How does a small helical protein grip a surface crowded with positive charge? The site considered here, on an excinuclease ATPase subunit from Campylobacter, is lined with arginines and lysines. These side chains offer salt bridges and long hydrocarbon stems, but they are flexible and well solvated, so a binder must compete with water for them.

Target sequence: MKKILVLLALIAAVSNAEEFFELSIDEALKSPLASEYILPDVKVEFGNGYKGDIITNAVASRKERGDVGAKKQKCEKAFLDAVNAFQRRVKKEHGSKVVNLVSFLYGKEFSSKTHYQCLYTNKFTVRLKGDIAR

Starting design, a 91-residue minibinder: MSAAERVAARAFRYIDEFRRRVRRARTAEERQAIADEFKAVVDELMAESRGLDIEDVLFDAYQDLDNPEHLLMNLEDLRDGLYDKLDRHYQ

Modelled complex:
């Protein structure tokens, strides 16, 4: 069998494995890394439910390379990085806060006030969707 | 304009073109062909981005393109990652 065909067969046998994790928002916000990412002057509300005026919406996706054994550290870093992106967007848009912030992997909403989703394939991905409030 | 901005501007044009092509694709084979073609584009952009902050974002996109089932999401995530690097780099 040609080397390319052998590699494709091996990749096909393994590359379909995906792992989804639900991780604590509170633990991420309390982690040592949080001070490097979280803007203390920009409020963030997790989960659907905000009914006020919305300036705009956005999606932020952050990726972290590493082995699956480092999921907590890598997922937390990706999550905090994505939240920071929304907080920076609040400032850019002159908004008041981030609202309706949900996980949005593969186009599917996961709305939680307590947890976020992290995907592992060959790296970690946290993908958030949310709104910038007026 | 910085080198990173020039490479990203090219990437944004390719992303727009390939998003339209992905939306027209009707089969997994068509999506795989688009992914393979865009992978070659990303490879070229990575070569131009050596030593720049955006290189890591392009490498992540290169890996993501191995999964054509989520190609539209992968194109959108590349755009987001490039904007993030430019925003941090020039603020």
């Amino acid at each position: 069998m040609k080397k390319i065909l052998v590699l494709l067969a091996l990749i096909a046998a393994v590359s379909n494995a995906e792992e989804f994790f639900e991780l604590s928002i509170d633990e991420a916000l309390k982690s040592p890394l949080a001070s490097e990412y979280i803007l203390p002057d920009v409020k963030v509300e997790f989960g659907n439910g905000y009914k006020g005026d919305i300036i705009t919406n956005a999606v932020a996706s952050r990726k972290e390379r590493g082995d699956v054994g480092a999921k907590k550290q890598k997922c937390e870093k990706a999550f905090l990085d994505a939240v920071n992106a929304f907080q920076r967007r609040v400032k850019k848009e002159h908004g008041s806060k981030v609202v309706n912030l949900v996980s949005f992997l593969y186009g599917k909403e996961f709305s939680s006030k307590t947890h976020y989703q992290c995907l592992y394939t060959n790296k970690f991905t946290v993908r958030l969707k949310g709104d910038i409030a007026r | 304009m910085s080198a990173a901005e020039r490479v990203a501007a090219r990437a944004f044009r390719y992303i727009d073109e390939f998003r339209r092509r992905v939306r027209r694709a009707r089969t997994a084979e068509e999506r795989q062909a688009i992914a393979d073609e865009f992978k070659a584009v990303v490879d070229e952009l990575m070569a131009e981005s050596r030593g720049l902050d955006i290189e890591d974002v392009l490498f992540d996109a290169y890996q993501d393109l191995d999964n054509p089932e989520h190609l539209l999401m992968n194109l959108e995530d590349l755009r987001d990652g490039l904007y993030d690097k430019l925003d941090r780099h020039y603020q």

The binder's helices 3 and 4 face the target's Ser61, Arg62, Lys63 and Arg127 on strands, Arg65, Tyr106 and Lys123 in loops, and Asp81, Arg88 and Lys92 on a helix. All structures and binding changes here are computed, and none has been checked by measurement. Each round makes a mutation in the current lead, which at first is the starting design.

## Round 1: D80H

In the D80H variant, the binder's predicted hold on the target is much weaker. The binder's Asp80, on helix 4, hydrogen-bonds to the backbone of the target's Ser61 and forms a salt bridge with its Arg62. Histidine, mostly neutral, is probably a poor partner for that arginine, and no reliable binding arrangement emerges.

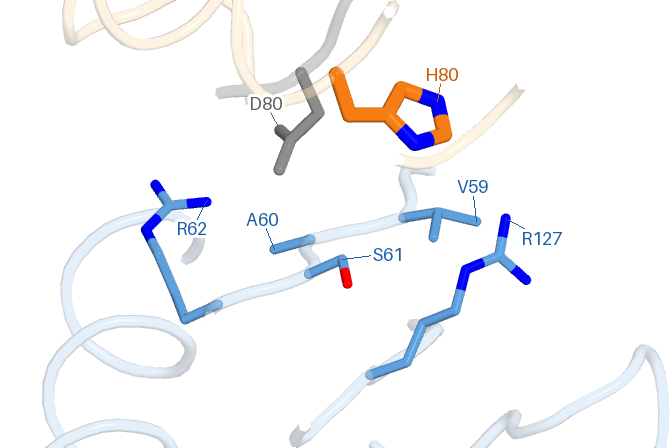
D80H near the target's Ser61 and Arg62, with the old side chain in gray, the new one in orange and target residues in blue. Dashes in these pictures mark polar contacts in a single prediction; the discussion ignores those that don't recur across predictions.

## Round 2: R88Y

With R88Y, predicted binding deteriorates sharply. The binder's Arg88, on helix 4, pairs with the target's Asp81 but also lies close to the like charges of the target's Arg62 and Arg88. Tyrosine would remove both attraction and repulsion. The variant has no dependable placement, so contacts cannot explain the drop.

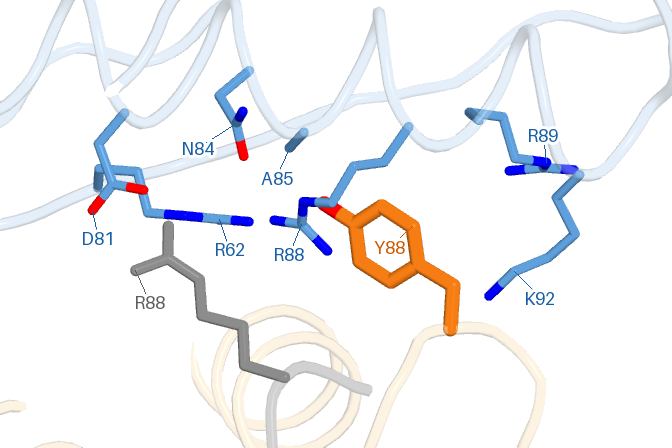
R88Y laid onto the earlier design's pose, near the target's Arg62, Asp81 and Arg88.

## Round 3: D64G

The computed affinity with D64G trails far behind that of the current lead. The binder's Asp64, on helix 3, forms salt bridges with the target's Lys63 and Lys123. Glycine removes the charge and may also loosen the helix, and the resulting complex is too uncertain to interpret.

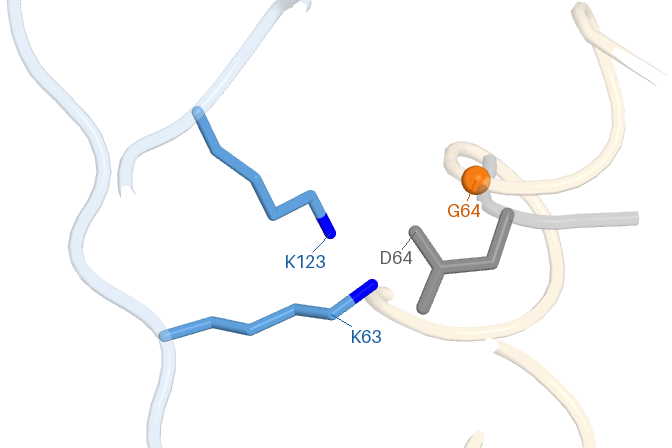
D64G beside the target's Lys63 and Lys123.

## Round 4: D64N

The binder with D64N is predicted to underperform the current lead badly. Asparagine keeps roughly the shape of aspartate, yet this variant also lacks a convincing fit. Together with glycine, it suggests that the target's Lys63 and Lys123 need the negative charge itself.

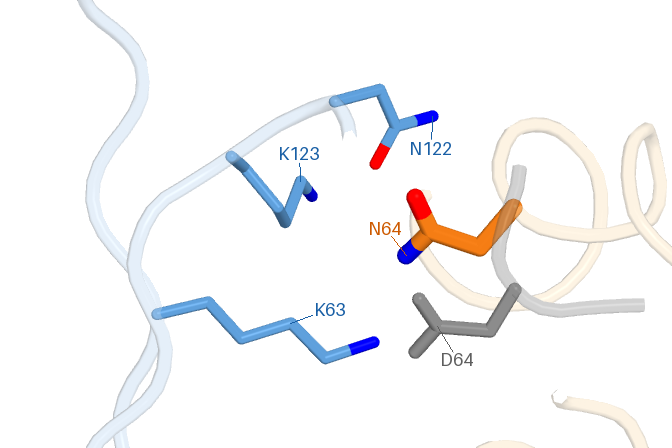
D64N near the target's Lys63, Asn122 and Lys123.

## Round 5: D80E

For this binder, D80E is predicted to help binding. Glu80 keeps the hydrogen bond to the target's Ser61 backbone and the salt bridge with Arg62, and now also rests against the target's Ala60. Unlike histidine it preserves the charge, and its extra methylene probably improves the fit. This variant becomes the current lead.

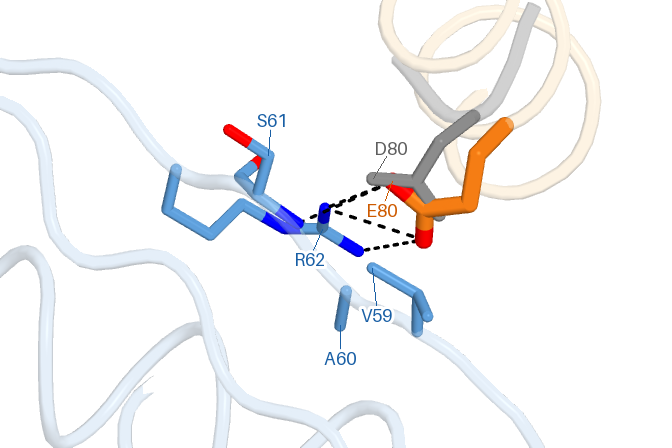
D80E alongside the target's Ala60, Ser61 and Arg62.

## Round 6: R88F

Relative to the current lead, R88F gives a roughly equivalent binder in the model. Phe88 makes no lasting contact, so the attraction to the target's Asp81 disappears along with the repulsion from nearby arginines, and these may cancel. Meanwhile, the binder's Asp87 switches from the target's Arg88 to Lys92. The mutation is not kept.

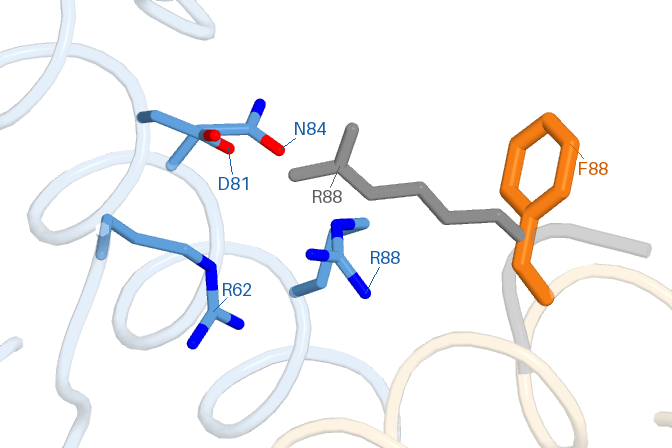
R88F near the target's Arg62, Asp81 and Arg88.

## Round 7: R88L

In the R88L variant, the modelled hold on the target is about unchanged. Leucine also stays clear of the target. The binder's Asp87 loses its salt bridge to the target's Arg88, while the binder's Gln63 and Asp66 gain hydrogen bonds to the target's Asn122, perhaps compensating. The current lead stays.

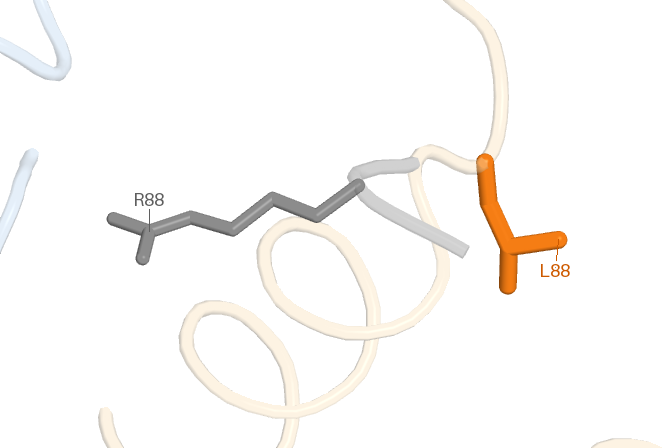
R88L with the old binder laid onto the new pose and no target residue close enough to draw.

## Round 8: D84Y

With D84Y, predicted binding deteriorates steeply. The binder's Asp84, on helix 4, forms salt bridges with the target's Arg62 and Arg88, despite lying near its Asp81. Tyrosine leaves no trustworthy complex, and either lost charge or added bulk could be responsible.

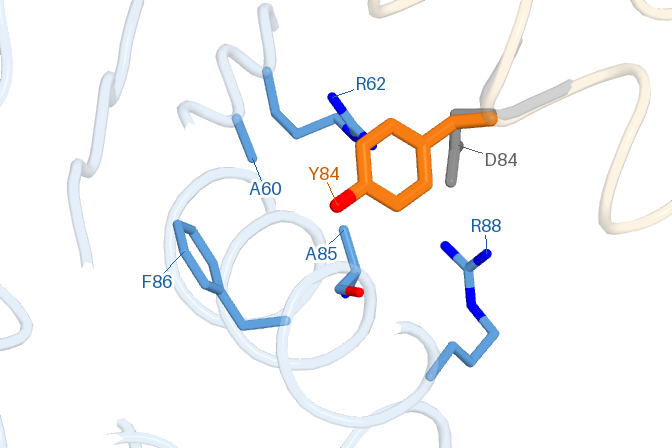
D84Y laid onto the earlier design's pose, near the target's Arg62, Ala85 and Arg88.

## Round 9: M73F

The predicted affinity with M73F falls far short of the current lead's. The binder's Met73, on helix 4, lies against the target's Tyr106 and Arg127. Phenylalanine touches Tyr106 and Gly107 but leaves Arg127, and the binder shifts, loosening the fit of its Asp77 against the target's Ser61 and Arg127. The rigid ring seems to suit this spot poorly.

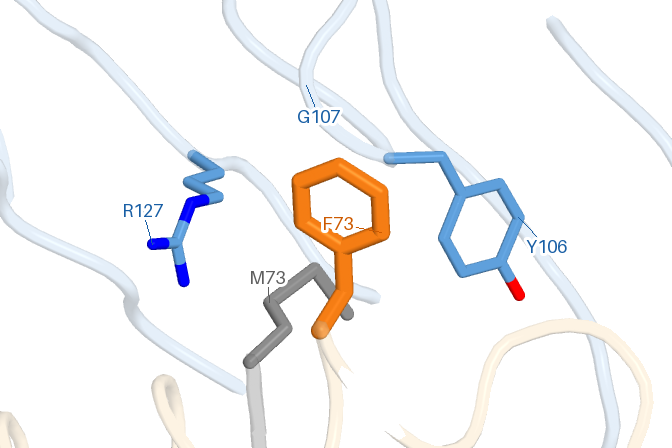
M73F beside the target's Tyr106, Gly107 and Arg127.

## Round 10: D87N

The binder with D87N is expected to underperform the current lead by a wide margin. In the current lead, the binder's Asp87, on helix 4, pairs with the target's Arg88. Asparagine is similar in size but neutral, and no clear binding mode remains, which suggests that the charge matters.

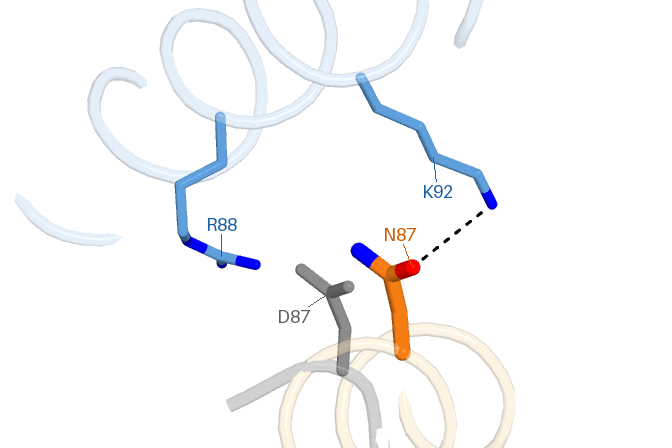
D87N near the target's Arg88 and Lys92.

## Round 11: F59W

For this binder, F59W is predicted to hinder binding severely. On helix 3, Trp59 rests against the target's Arg65 just as Phe59 does. However, the binder's Asp56 loses its backbone hydrogen bond with Arg65, and its Gln63 no longer hydrogen-bonds to the target's Lys123. The larger ring may disturb neighboring contacts.

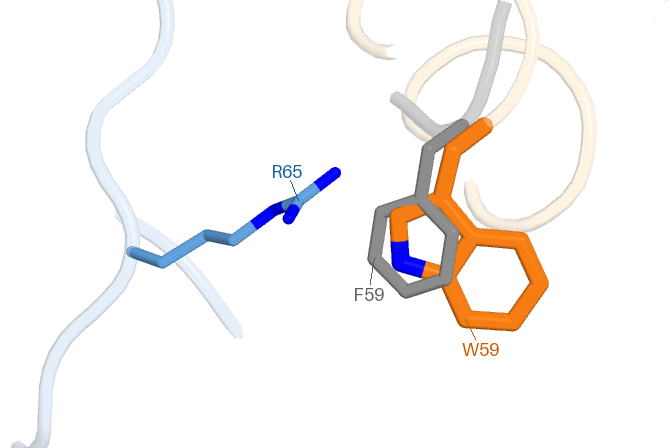
F59W beside the target's Arg65.

## Round 12: R88E

Relative to the current lead, R88E makes an about equally good binder in the prediction. An acid might seem suited to the nearby target arginines, but Glu88 forms no steady contact, and small gains and losses occur elsewhere. The binder's Arg88 thus looks dispensable in this design, which leaves the tyrosine result, obtained before D80E, unexplained. The mutation is not kept.

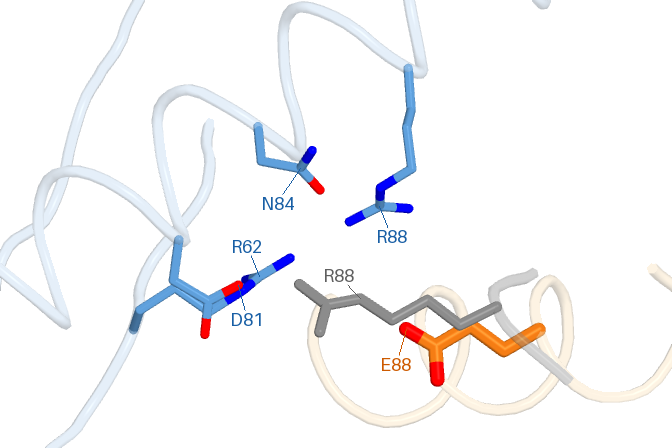
R88E near the target's Arg62, Asp81 and Arg88.

## Round 13: M73E

In the M73E variant, the predicted hold on the target is stronger. Glu73 keeps methionine's packing against the target's Tyr106 and Arg127, and adds a salt bridge with Arg127 and hydrogen bonds to the backbone of Tyr106 and Gly107. A flexible stem with a charged tip appears to satisfy polar groups that methionine and phenylalanine cannot. Elsewhere, the binder's Asn67 hydrogen-bonds to the target's Glu18, and the binder's Asp87 pairs with the target's Lys92. The current lead is now D80E+M73E.

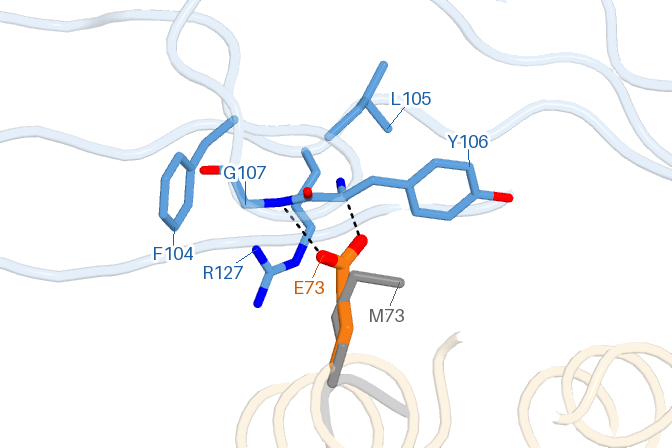
M73E alongside the target's Tyr106, Gly107 and Arg127.

## Round 14: E76W

With E76W, computed binding deteriorates greatly. The binder's Glu76, on helix 4, forms a salt bridge with the target's Arg127. Tryptophan leans on the target's Val59 instead, and the binder's Asp77 stops packing against Arg127. The new hydrophobic contact apparently cannot make up for the looser grip on that arginine.

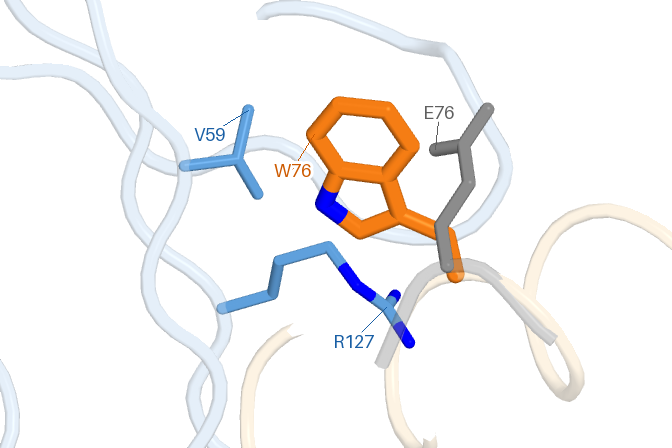
E76W near the target's Val59 and Arg127.

## Round 15: D60G

The expected affinity with D60G lies far below the current lead's. The binder's Asp60, on helix 3, nestles against the target's Lys63 and Lys123, makes a backbone hydrogen bond with Lys123 and pairs with Arg65. Glycine yields no credible complex, perhaps because it leaves this space empty or destabilizes the helix.

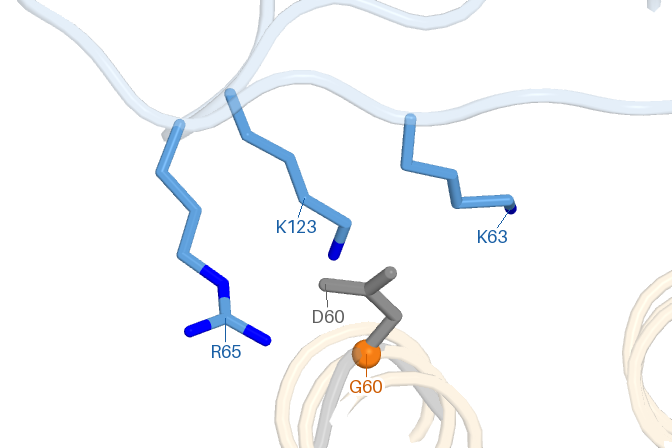
D60G laid onto the earlier design's pose, near the target's Lys63, Arg65 and Lys123.

## Round 16: E69A

The binder with E69A is predicted to roughly match the current lead. Position 69 lies in the binder's loop between helices 3 and 4, and neither side chain engages the target steadily. The hydrogen bond between the binder's Asn67 and the target's Glu18 disappears at little apparent cost. The mutation is not kept.

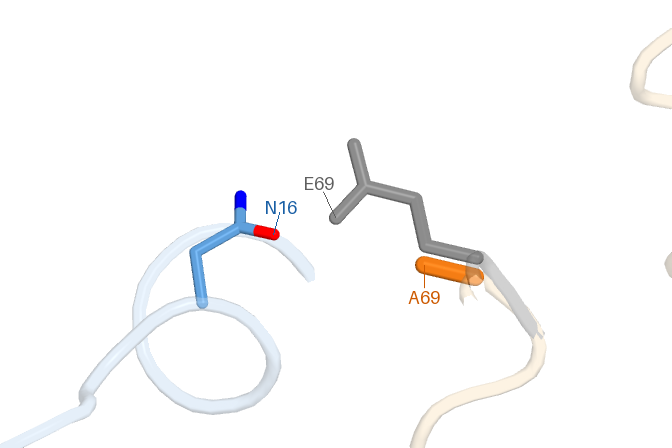
E69A near the target's Asn16.

## Round 17: D60Y

For this binder, D60Y is about binding-neutral in the model. Tyr60 gives up the salt bridge with the target's Arg65 but hydrogen-bonds to its backbone and spreads across the target's Lys63, Glu64, Arg65 and Lys123. The binder's Asp56 and Gln63 lose hydrogen bonds. Broad packing, which glycine cannot offer, seems able to replace charge here. The current lead stays.

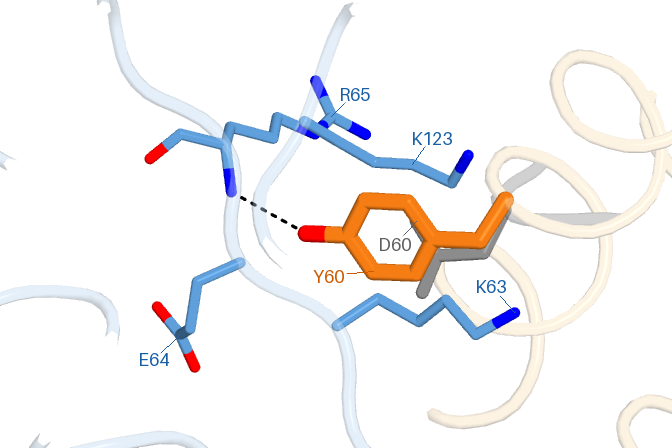
D60Y among the target's Lys63, Glu64, Arg65 and Lys123.

## Round 18: D77Y

Relative to the current lead, D77Y makes a far poorer predicted binder. The binder's Asp77, on helix 4, hydrogen-bonds to the target's Ser61 and forms salt bridges with its Lys63 and Arg127. A bulky neutral ring probably cannot serve this central polar spot, and the variant finds no reliable placement.

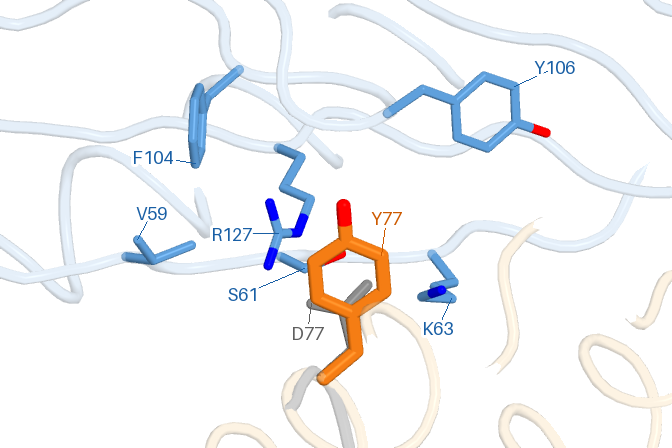
D77Y laid onto the earlier design's pose, near the target's Ser61, Lys63 and Arg127.

## Round 19: D87Y

In the D87Y variant, the predicted hold on the target is much weaker. The binder's Asp87 pairs with the target's Arg88 and Lys92, whereas tyrosine makes no lasting contact. The binder's Asp60 and Gln63 also lose contacts with the target's Lys123. As with asparagine, the missing charge is the likely cause.

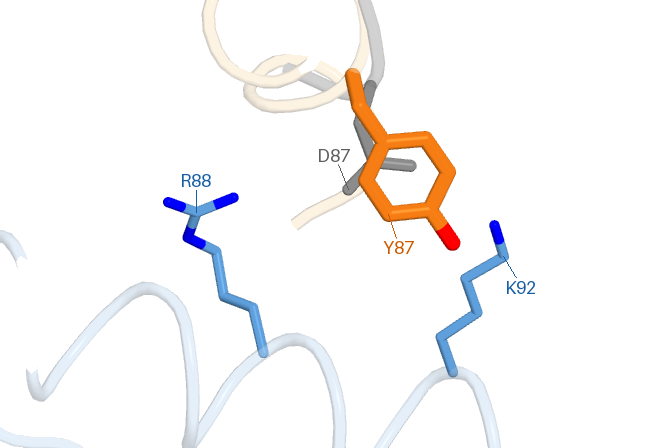
D87Y near the target's Arg88 and Lys92.

## What this target wants

The best design overall is D80E+M73E, which has a confidently modelled interface and is predicted to bind far better than the starting design.

Final sequence: MSAAERVAARAFRYIDEFRRRVRRARTAEERQAIADEFKAVVDELMAESRGLDIEDVLFDAYQDLDNPEHLLENLEDLREGLYDKLDRHYQ

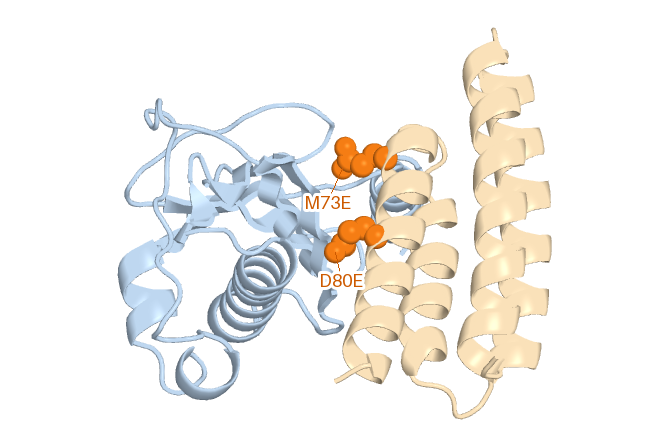
The whole final complex, with the target in pale blue, the binder in pale orange and the side chains changed by D80E+M73E as orange spheres.

The predictions favor a run of carboxylates along the binder's helix 4. Glu73, Glu76 and Asp77 gather around the target's Arg127, Glu80 and Asp84 hold its Arg62, and Asp84 and Asp87 meet its Arg88, with Asp87 also reaching Lys92. Glutamate is preferred at binder positions 73 and 80, where it combines a salt bridge, packing and hydrogen bonding to the target's backbone.

On helix 3, the predictions favor an acid at position 64 for the target's Lys63 and Lys123, and phenylalanine over tryptophan at 59 against its Arg65. Position 60 accepts aspartate or tyrosine, but not glycine. Positions 69 and 88 offer no predicted gain from the changes tried, and tyrosine at 88 warrants caution.

The changes to avoid, as far as the predictions go, are neutralizing the engaged acids at 64 and 87, even with an amide of similar shape, and placing aromatic rings at 73, 76, 77, 80, 84 or 87.